The site on this target, a DUF6566 domain-containing protein from Burkholderiaceae, poses a problem of mixed chemistry. A helix sets isoleucines and alanines among residues of both charges, and a neighbouring strand and loop present arginines and backbone groups. An antibody Fv must cover the nonpolar surface while finding partners for the polar groups it buries.

Target sequence: MKTIRYRGYDIQPDCPYFDDIRRWGVRCLIRRSGHDGPQPEPATSQEFFGTEQEAIAAGIECARAMIDGHLDRGTGALVNLERF

Starting Fv: VH: QVQLQQSDAELVKPGASVKISCKASGYIFIVLHMHWAKQKPEQGLEWIGYISPFSGRTKYNEKFKGKATLTADKSSSTAYMQLNSLTSEDSAVYFCKREDGDHWGQGTTLTVSS VL: DIQMTQSPASLSVSVGETVTITCRASENIDNDLAWYQQKQGKSPQLLVYAANKLFDGVPSRFSGSGSGTQYSLKINSLQSEDFGSYYCQHEYDYPYTFGGGTRLEIK

This is the structural model for those sequences.
């Protein structure tokens, strides 16, 4: 899926499809923009959706919340991506 | 093919309200925030805010709180900006744009004439 | 609010010249900066994002540079289609303020 740029981070949707429940899970991968370095940080939720579009949108919202929390509070898992 | 089609130019009187639309096509509407900007000839561009078409959440430039109200309709893939209590200072071209900045609407000219 | 000071406000140049436009942020914006070109009567078009990443389809004569609070857009060997207005915008924190713009005119 297309990578989305948000506040200096790249958000890559990575939503799995679960055949047994016929639903999409919520997962995105977060990387610092323009950086090939460390492993991306995942953004996930416990929600499932009937369409890929909804799962992608929910995943991106989760990722934005992580990025906002990190930038506005200065701590959290995304600190591991702050290498220059 | 991504398109952002805005509503036609408006000529209104002071104190009125106007609602500008931005119809999206060619991409998944609910995935990206829709941003809005104001442009006056001598003052350049100002960021107004954004809306998430997925959740309905908004963020506003403090300067435009109370002036602008952002909404979106998933079923029609259309974002809206309502401007209230219009004055001559609100005369400008207003743009919608996708979050990534790679696509902008064509602009909607608002003229507030006393 | 982060203020973006863009200079020069206007510039008269000839085809073939090299131009540099600058934006200064009032505080660190960590390369979260975009450059836009706007032709008269048209919408802005993205040139550069993340301070130095050229958007797809933009000619290689455009380049962005800078870090921290100081950023530049460089246009090598100007073409006739490059005349118009240029704006920077940061995306580091709300509000996402624009620079005041640079009008690039034919000398």

Numbering is sequential along each chain. The structures and outcomes all come from a structure prediction model, and no binding has been measured. Each design is compared with its parent, the best design up to that point.

## Design 1: heavy 54 and light 49

The replacements are heavy Phe54 to Ile and light Tyr49 to His. Phe54 packs on target Ala57, Ala58 and Glu61, and Tyr49 on target Arg5. Against the parent, the pair likely loses on predicted binding. His49 adds a hydrogen bond to Arg5, but Ile54 reaches only Glu61. Uncovering the alanines may be the cost, though neither replacement is isolated. The parent stays.

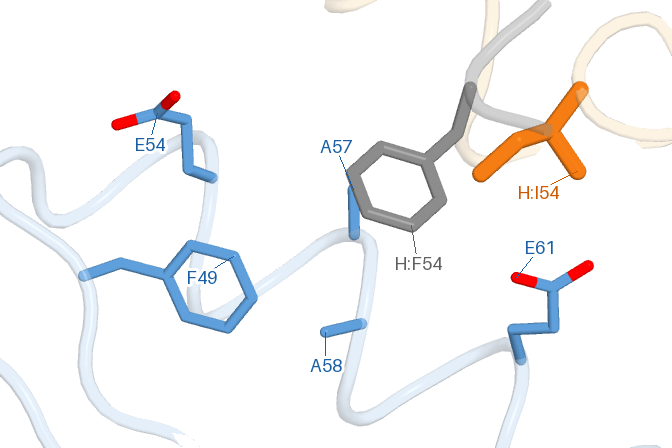
Heavy Phe54 to Ile near target Ala57, Ala58 and Glu61, with the old side chain gray, the new one orange and target residues blue. Only one of the repeated predictions is pictured each time, with dashes for its possible hydrogen bonds; a bond that most other predictions lack is treated as absent in the text.

## Design 2: heavy 99

Heavy Glu99, which forms a salt bridge with target Arg64, changes to Tyr. The model rates this a far worse binder, and it is dropped. Tyr99 cannot be placed with confidence, so its contacts are unknown. Exchanging a charge partner for a bulky neutral ring is a plausible cause.

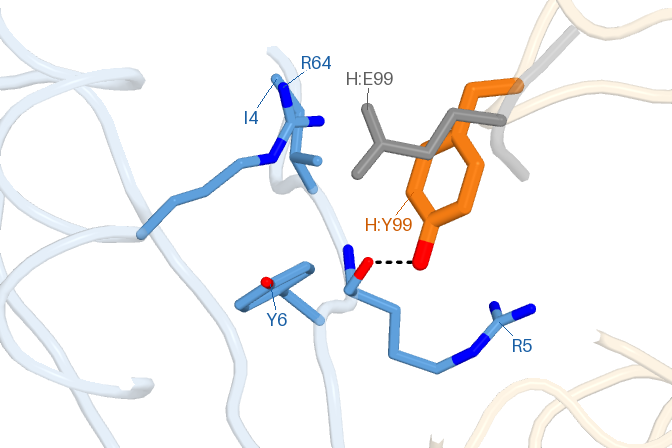
Heavy Glu99 to Tyr, with target Ile4, Arg5, Tyr6 and Arg64.

## Design 3: heavy 33 and light 92

Heavy His33 changes to Tyr and light Tyr92 to Lys. His33 hydrogen-bonds to target Glu61 and Arg64, and the Tyr92 backbone to target Arg7. Variant and parent are predicted to bind about equally. Tyr33 only packs on Arg64, and Lys92 lies near the like charge of target Arg32. A new salt bridge from heavy Arg57 to Glu61 may compensate. The parent stays.

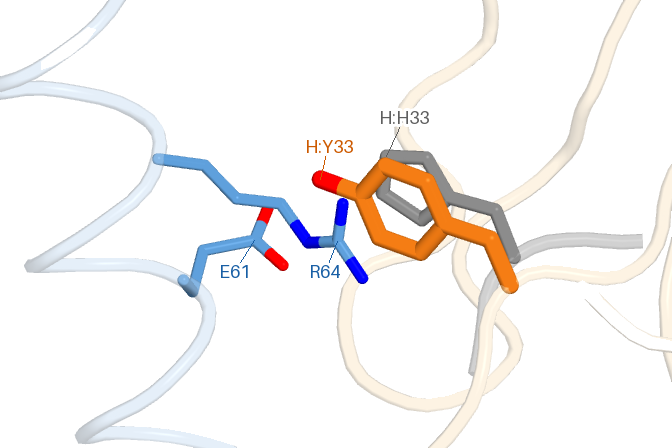
Heavy His33 to Tyr, with target Glu61 and Arg64.

## Design 4: heavy 100

Heavy Asp100, whose backbone hydrogen-bonds to target Arg5, changes to Asn. Predicted affinity improves greatly. Asn100 keeps that bond, adds one to the Arg5 backbone and packs on the residue. A neutral amide probably suits the strand edge because it costs less to bury than a carboxylate and can donate a hydrogen bond. This design becomes the parent.

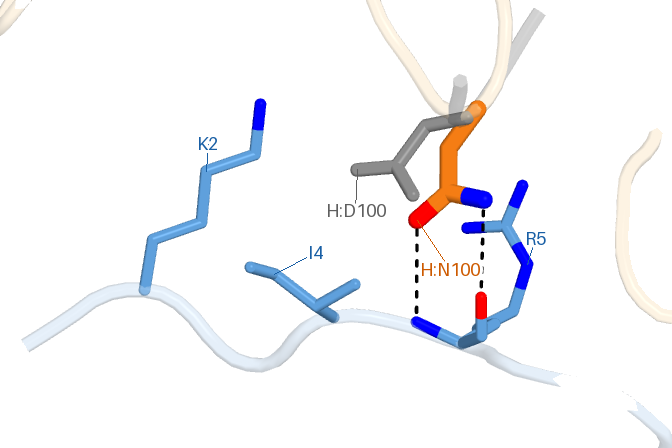
Heavy Asp100 to Asn, with target Lys2, Ile4 and Arg5.

## Design 5: heavy 28 and 31

Heavy Ile28 changes to Leu and heavy Val31 to Asp. They pack on target Gln53 and Ile56, respectively. With both replacements in place, the Fv is expected to bind far worse. Leu28 still meets Gln53, whereas Asp31 only grazes target Ile4, Ile56, Ala57, Ile60 and their neighbours. A charge on this nonpolar patch is the likelier culprit. Neither replacement is kept.

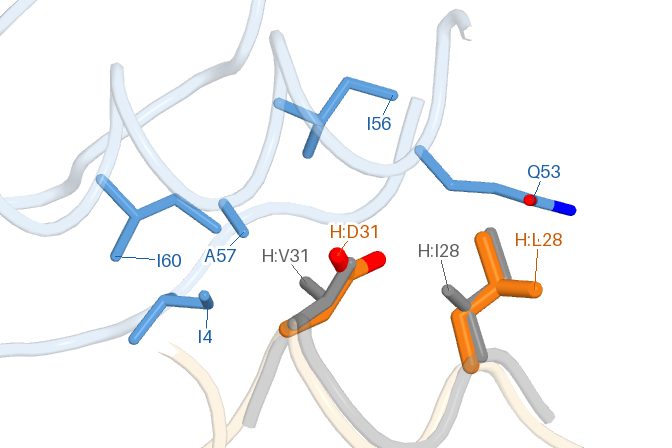
Heavy Val31 to Asp and Ile28 to Leu, with target Gln53, Ile56, Ala57 and Ile60.

## Design 6: heavy 31 and 33

Heavy Val31, on target Ile56, and heavy His33, hydrogen-bonded to target Arg64, both change to Tyr. Against the parent, the pair likely wins on modelled binding. Tyr31 spreads over target Met1, Gln53, Ile56, Ala57 and Ile60, and its backbone hydrogen-bonds to Arg64. Tyr33 packs on target Tyr6 and Arg64. Fuller coverage of the nonpolar patch probably helps, but the credit cannot be divided. Both replacements are carried forward.

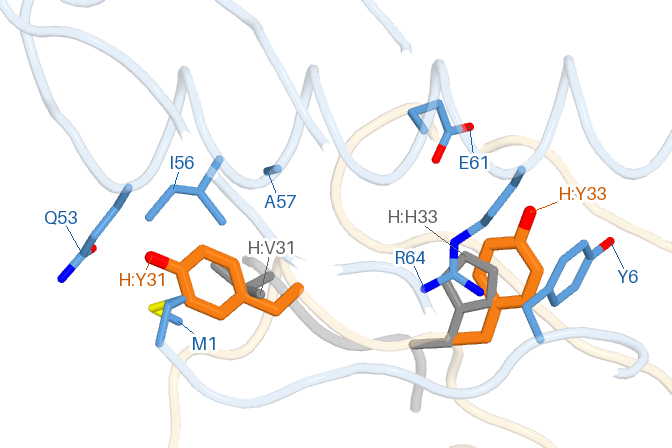
Heavy Val31 to Tyr and His33 to Tyr, with target Met1, Tyr6, Ile56, Ala57 and Arg64.

## Design 7: heavy 32 and light 30

Heavy Leu32 changes to Tyr and light Asp30 to Phe. Leu32 packs on target Ile4, and Asp30 forms a salt bridge with target Arg32. The result is probably a better binder, according to the prediction. Tyr32 keeps the Ile4 contact, while Phe30 gives up the bridge and merely brushes Arg32. These contacts do not explain the gain. The design becomes the parent.

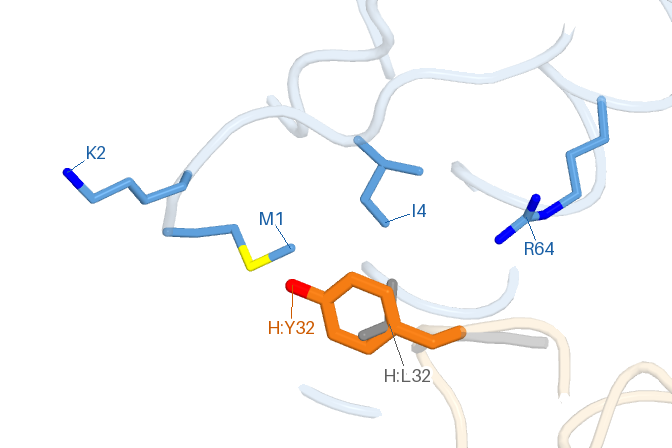
Heavy Leu32 to Tyr, with target Met1, Lys2, Ile4 and Arg64.

## Design 8: heavy 31 and light 94

Heavy Tyr31 changes to Gly and light Tyr94 to Val. Tyr31 covers the patch around target Ile56, while Tyr94 hydrogen-bonds to target Tyr6 and packs on it and Arg7. The variant is predicted to bind more weakly than the parent. Gly31 makes only glancing contact, and Val94 has no lasting partner. Losing either ring could be responsible, and both are retained.

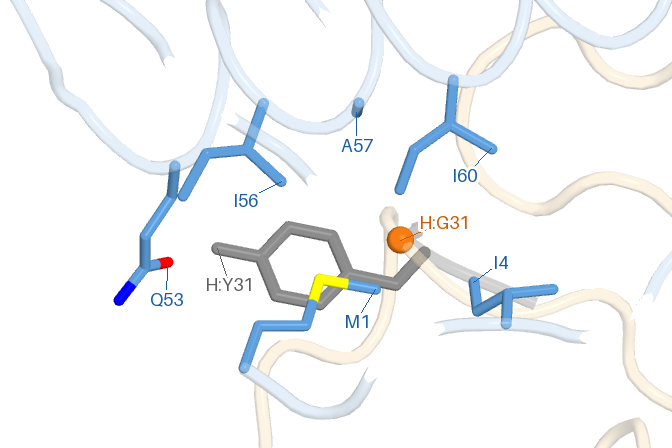
Heavy Tyr31 to Gly, with target Met1, Gln53, Ile56, Ala57 and Ile60.

## Design 9: heavy 28 and 100

Heavy Ile28, on target Gln53, changes to Val, and heavy Asn100 to Arg. Asn100 packs on target Ile4 and Arg5 and hydrogen-bonds to the Arg5 backbone. Computed affinity worsens sharply. Val28 keeps its contact, but Arg100 only packs on Arg5, which loses its contacts with light Tyr49 and Glu91. A long cation beside another arginine probably disturbs this region. The parent stays.

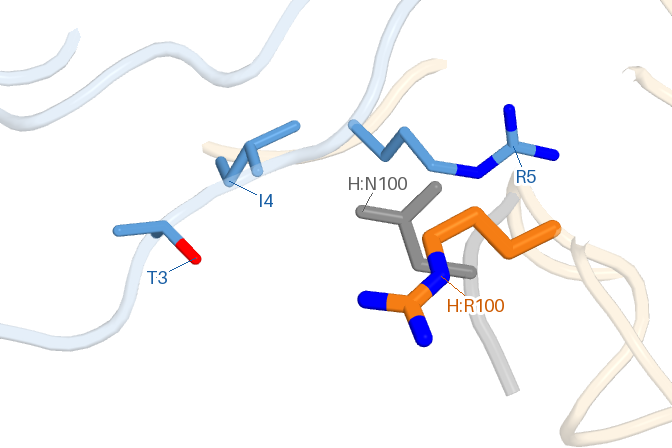
Heavy Asn100 to Arg, with target Thr3, Ile4 and Arg5.

## Design 10: heavy 33

Heavy Tyr33, which packs on target Tyr6 and Arg64, changes to Glu. With Glu33 in place, the Fv is expected to bind about as well. A new salt bridge to Arg64 may offset the loss of the Tyr6 contact and of the bridge from light Glu91 to target Arg5. Tyr33 is retained.

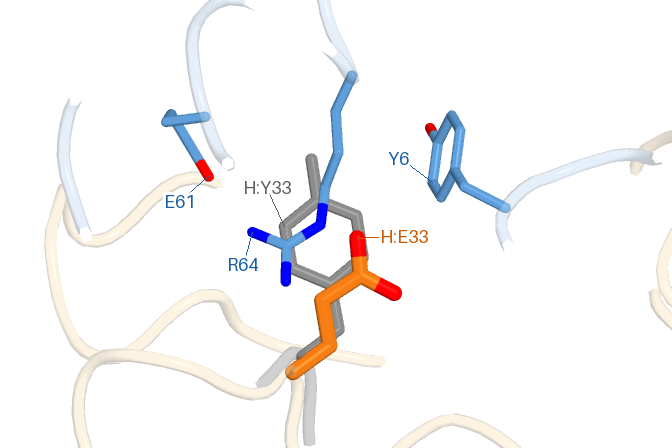
Heavy Tyr33 to Glu, with target Tyr6, Glu61 and Arg64.

## Design 11: heavy 28

Heavy Ile28, which packs on target Gln53, changes to Val with no other replacement. Against the parent, it likely ties on predicted binding. Val28 makes the same contact, so the extra carbon of Ile appears dispensable. This points to Arg100 as the source of the loss in design 9. The parent stays.

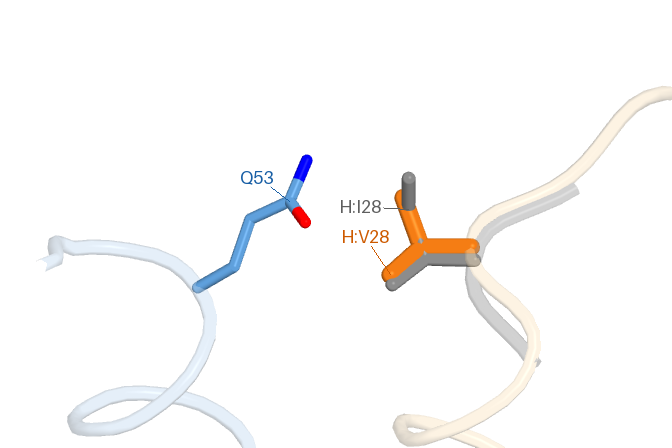
Heavy Ile28 to Val, with target Gln53.

## Design 12: heavy 100 and light 93

Heavy Asn100 changes to Pro and light Asp93 to Ser. Asn100 lies against target Ile4 and Arg5, and Asp93 pairs with target Arg7 near the like charge of target Asp72. The model suggests a neutral change. Pro100 packs on Ile4 without the hydrogen bond, and Ser93 sheds both the salt bridge and the repulsion. Unless the replacements offset each other, being compact and neutral may matter more at heavy 100 than hydrogen bonding. Neither is kept.

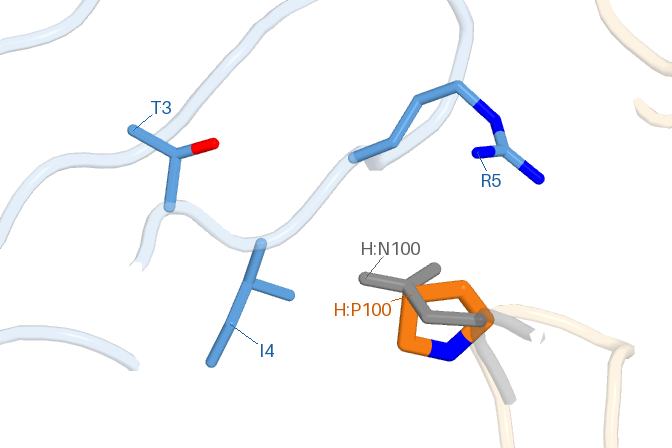
Heavy Asn100 to Pro, with target Thr3, Ile4 and Arg5.

## Design 13: heavy 33 and light 91

Heavy Tyr33, on target Tyr6 and Arg64, changes to Asp, and light Glu91, paired with target Arg5, to Gln. The variant is predicted to bind more weakly than the parent. Asp33 bridges to Arg64 but sits close to target Glu61, and Gln91 only skims target Arg7. Repulsion from Glu61 may contribute, since the Glu91 bridge also disappears in designs that tie. The parent stays.

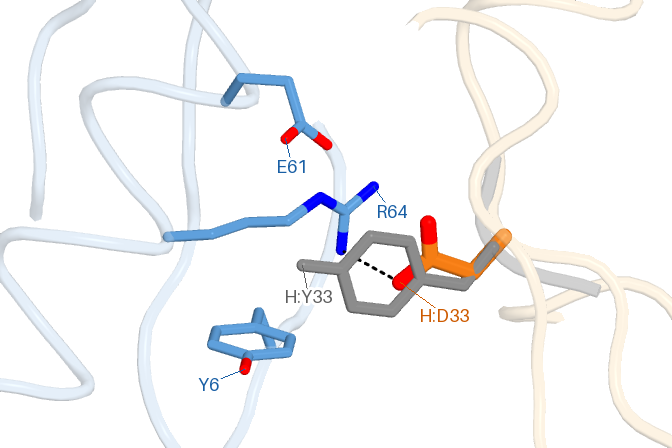
Heavy Tyr33 to Asp, with target Tyr6, Glu61 and Arg64.

## Design 14: light 92

Light Tyr92, whose backbone hydrogen-bonds to target Arg7, changes to Leu. Modelled affinity is maintained. Leu92 keeps the bond and packs on target Arg83. A contact made through the backbone evidently does not need the ring. The replacement is not carried forward.

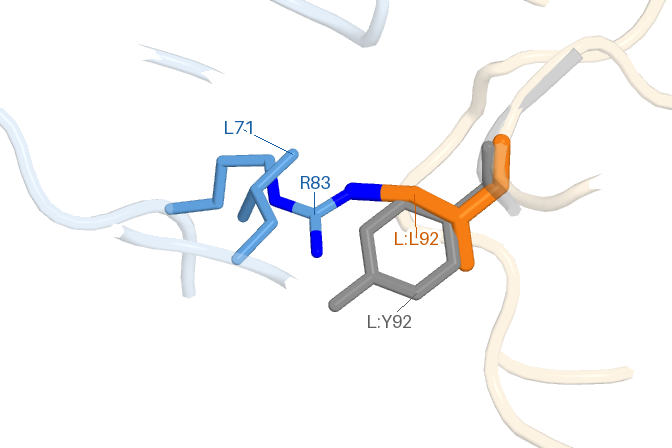
Light Tyr92 to Leu, with target Leu71 and Arg83.

## Design 15: heavy 57 and 100

Heavy Arg57 changes to Tyr and heavy Asn100 to Phe. Arg57 forms salt bridges with target Glu61 and Asp68, and Asn100 hydrogen-bonds to the backbone of target Arg5. With this pair in place, the Fv is expected to bind far worse. Tyr57 loses both bridges. Phe100 packs on target Ile4, Arg5 and Arg64, while heavy Tyr31 and Tyr33 lose some contacts. Lost charge pairing, crowding or both could be the cause. The parent stays.

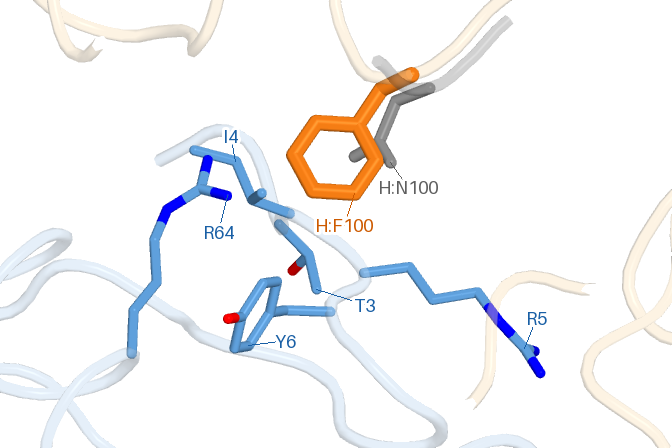
Heavy Asn100 to Phe, with target Ile4, Arg5, Tyr6 and Arg64.

## Design 16: light 92 and 93

Light Tyr92 changes to Arg and light Asp93 to Glu. They engage target Arg7 through a backbone hydrogen bond and a salt bridge, respectively. Against the parent, the pair likely ties on computed binding. Arg92 preserves the backbone bond, while Glu93 hardly reaches Arg7. The bridge may be worth little when it comes with repulsion from target Asp72. Neither replacement is kept.

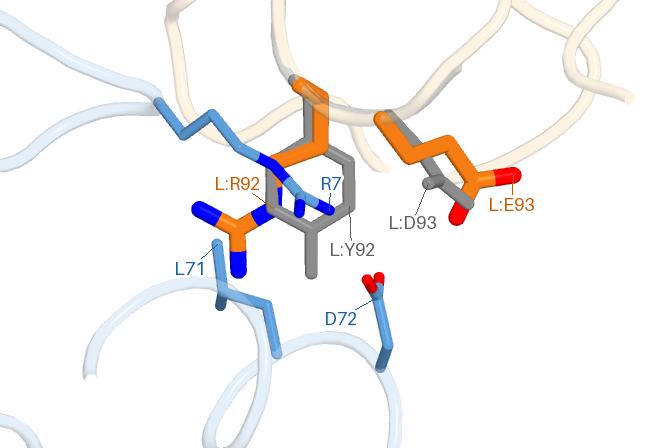
Light Tyr92 to Arg and Asp93 to Glu, with target Arg7, Leu71 and Asp72.

## Design 17: heavy 33

Heavy Tyr33, packed on target Tyr6 and Arg64, changes to Pro. The model rates this a far worse binder. Pro33 touches only Arg64, and heavy Tyr31 loses its backbone hydrogen bond to that residue. Design 12 ties without that bond, and Glu33 without the Tyr6 contact, so proline may also distort the loop. The parent stays.

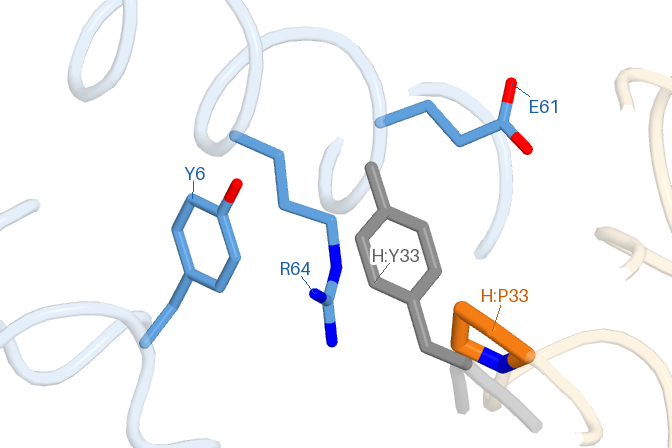
Heavy Tyr33 to Pro, with target Tyr6, Glu61 and Arg64.

## The resulting Fv

Design 7 is the best overall, with a confidently modelled interface and far better predicted binding than the start. It carries heavy Val31 to Tyr, Leu32 to Tyr, His33 to Tyr and Asp100 to Asn, and light Asp30 to Phe.

Final Fv: VH: QVQLQQSDAELVKPGASVKISCKASGYIFIYYYMHWAKQKPEQGLEWIGYISPFSGRTKYNEKFKGKATLTADKSSSTAYMQLNSLTSEDSAVYFCKRENGDHWGQGTTLTVSS VL: DIQMTQSPASLSVSVGETVTITCRASENIFNDLAWYQQKQGKSPQLLVYAANKLFDGVPSRFSGSGSGTQYSLKINSLQSEDFGSYYCQHEYDYPYTFGGGTRLEIK

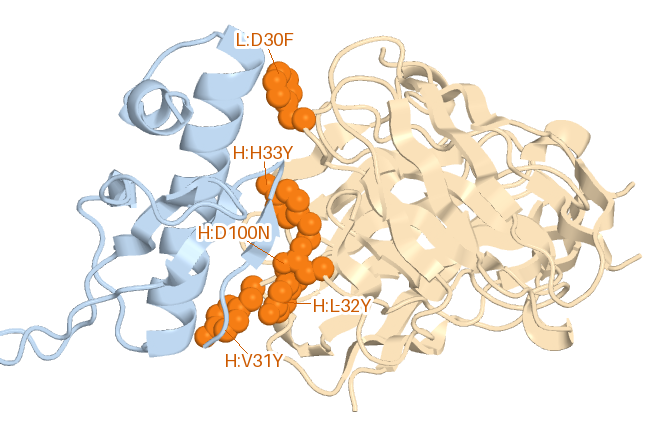
The whole final complex, with the target pale blue, the binder pale orange and side chains that differ from the start as orange spheres.

## What the target wants

The predictions favor a compact, neutral residue at heavy 100, beside target Ile4 and Arg5, with Asn giving the clearest single gain. They also favor aromatic cover on the helix: heavy Tyr31 over target Ile56, Ala57 and Ile60, and heavy Phe54 over target Ala57 and Ala58. The helix charges are met by heavy Glu99 at target Arg64 and heavy Arg57 at target Glu61 and Asp68, while light Tyr94 holds target Tyr6. Of these positions, only heavy 99 and 100 are tested by single replacements.

Heavy 33 accepts Tyr or Glu against target Arg64. Heavy 28, light 92 and light 93 tolerate variation with no predicted gain. The predictions disfavor Tyr at heavy 99, Pro at heavy 33, and Asp or Arg at heavy 100. On the weaker evidence of paired replacements, they also argue against Asp or Gly at heavy 31, Asp at heavy 33 and Phe at heavy 100.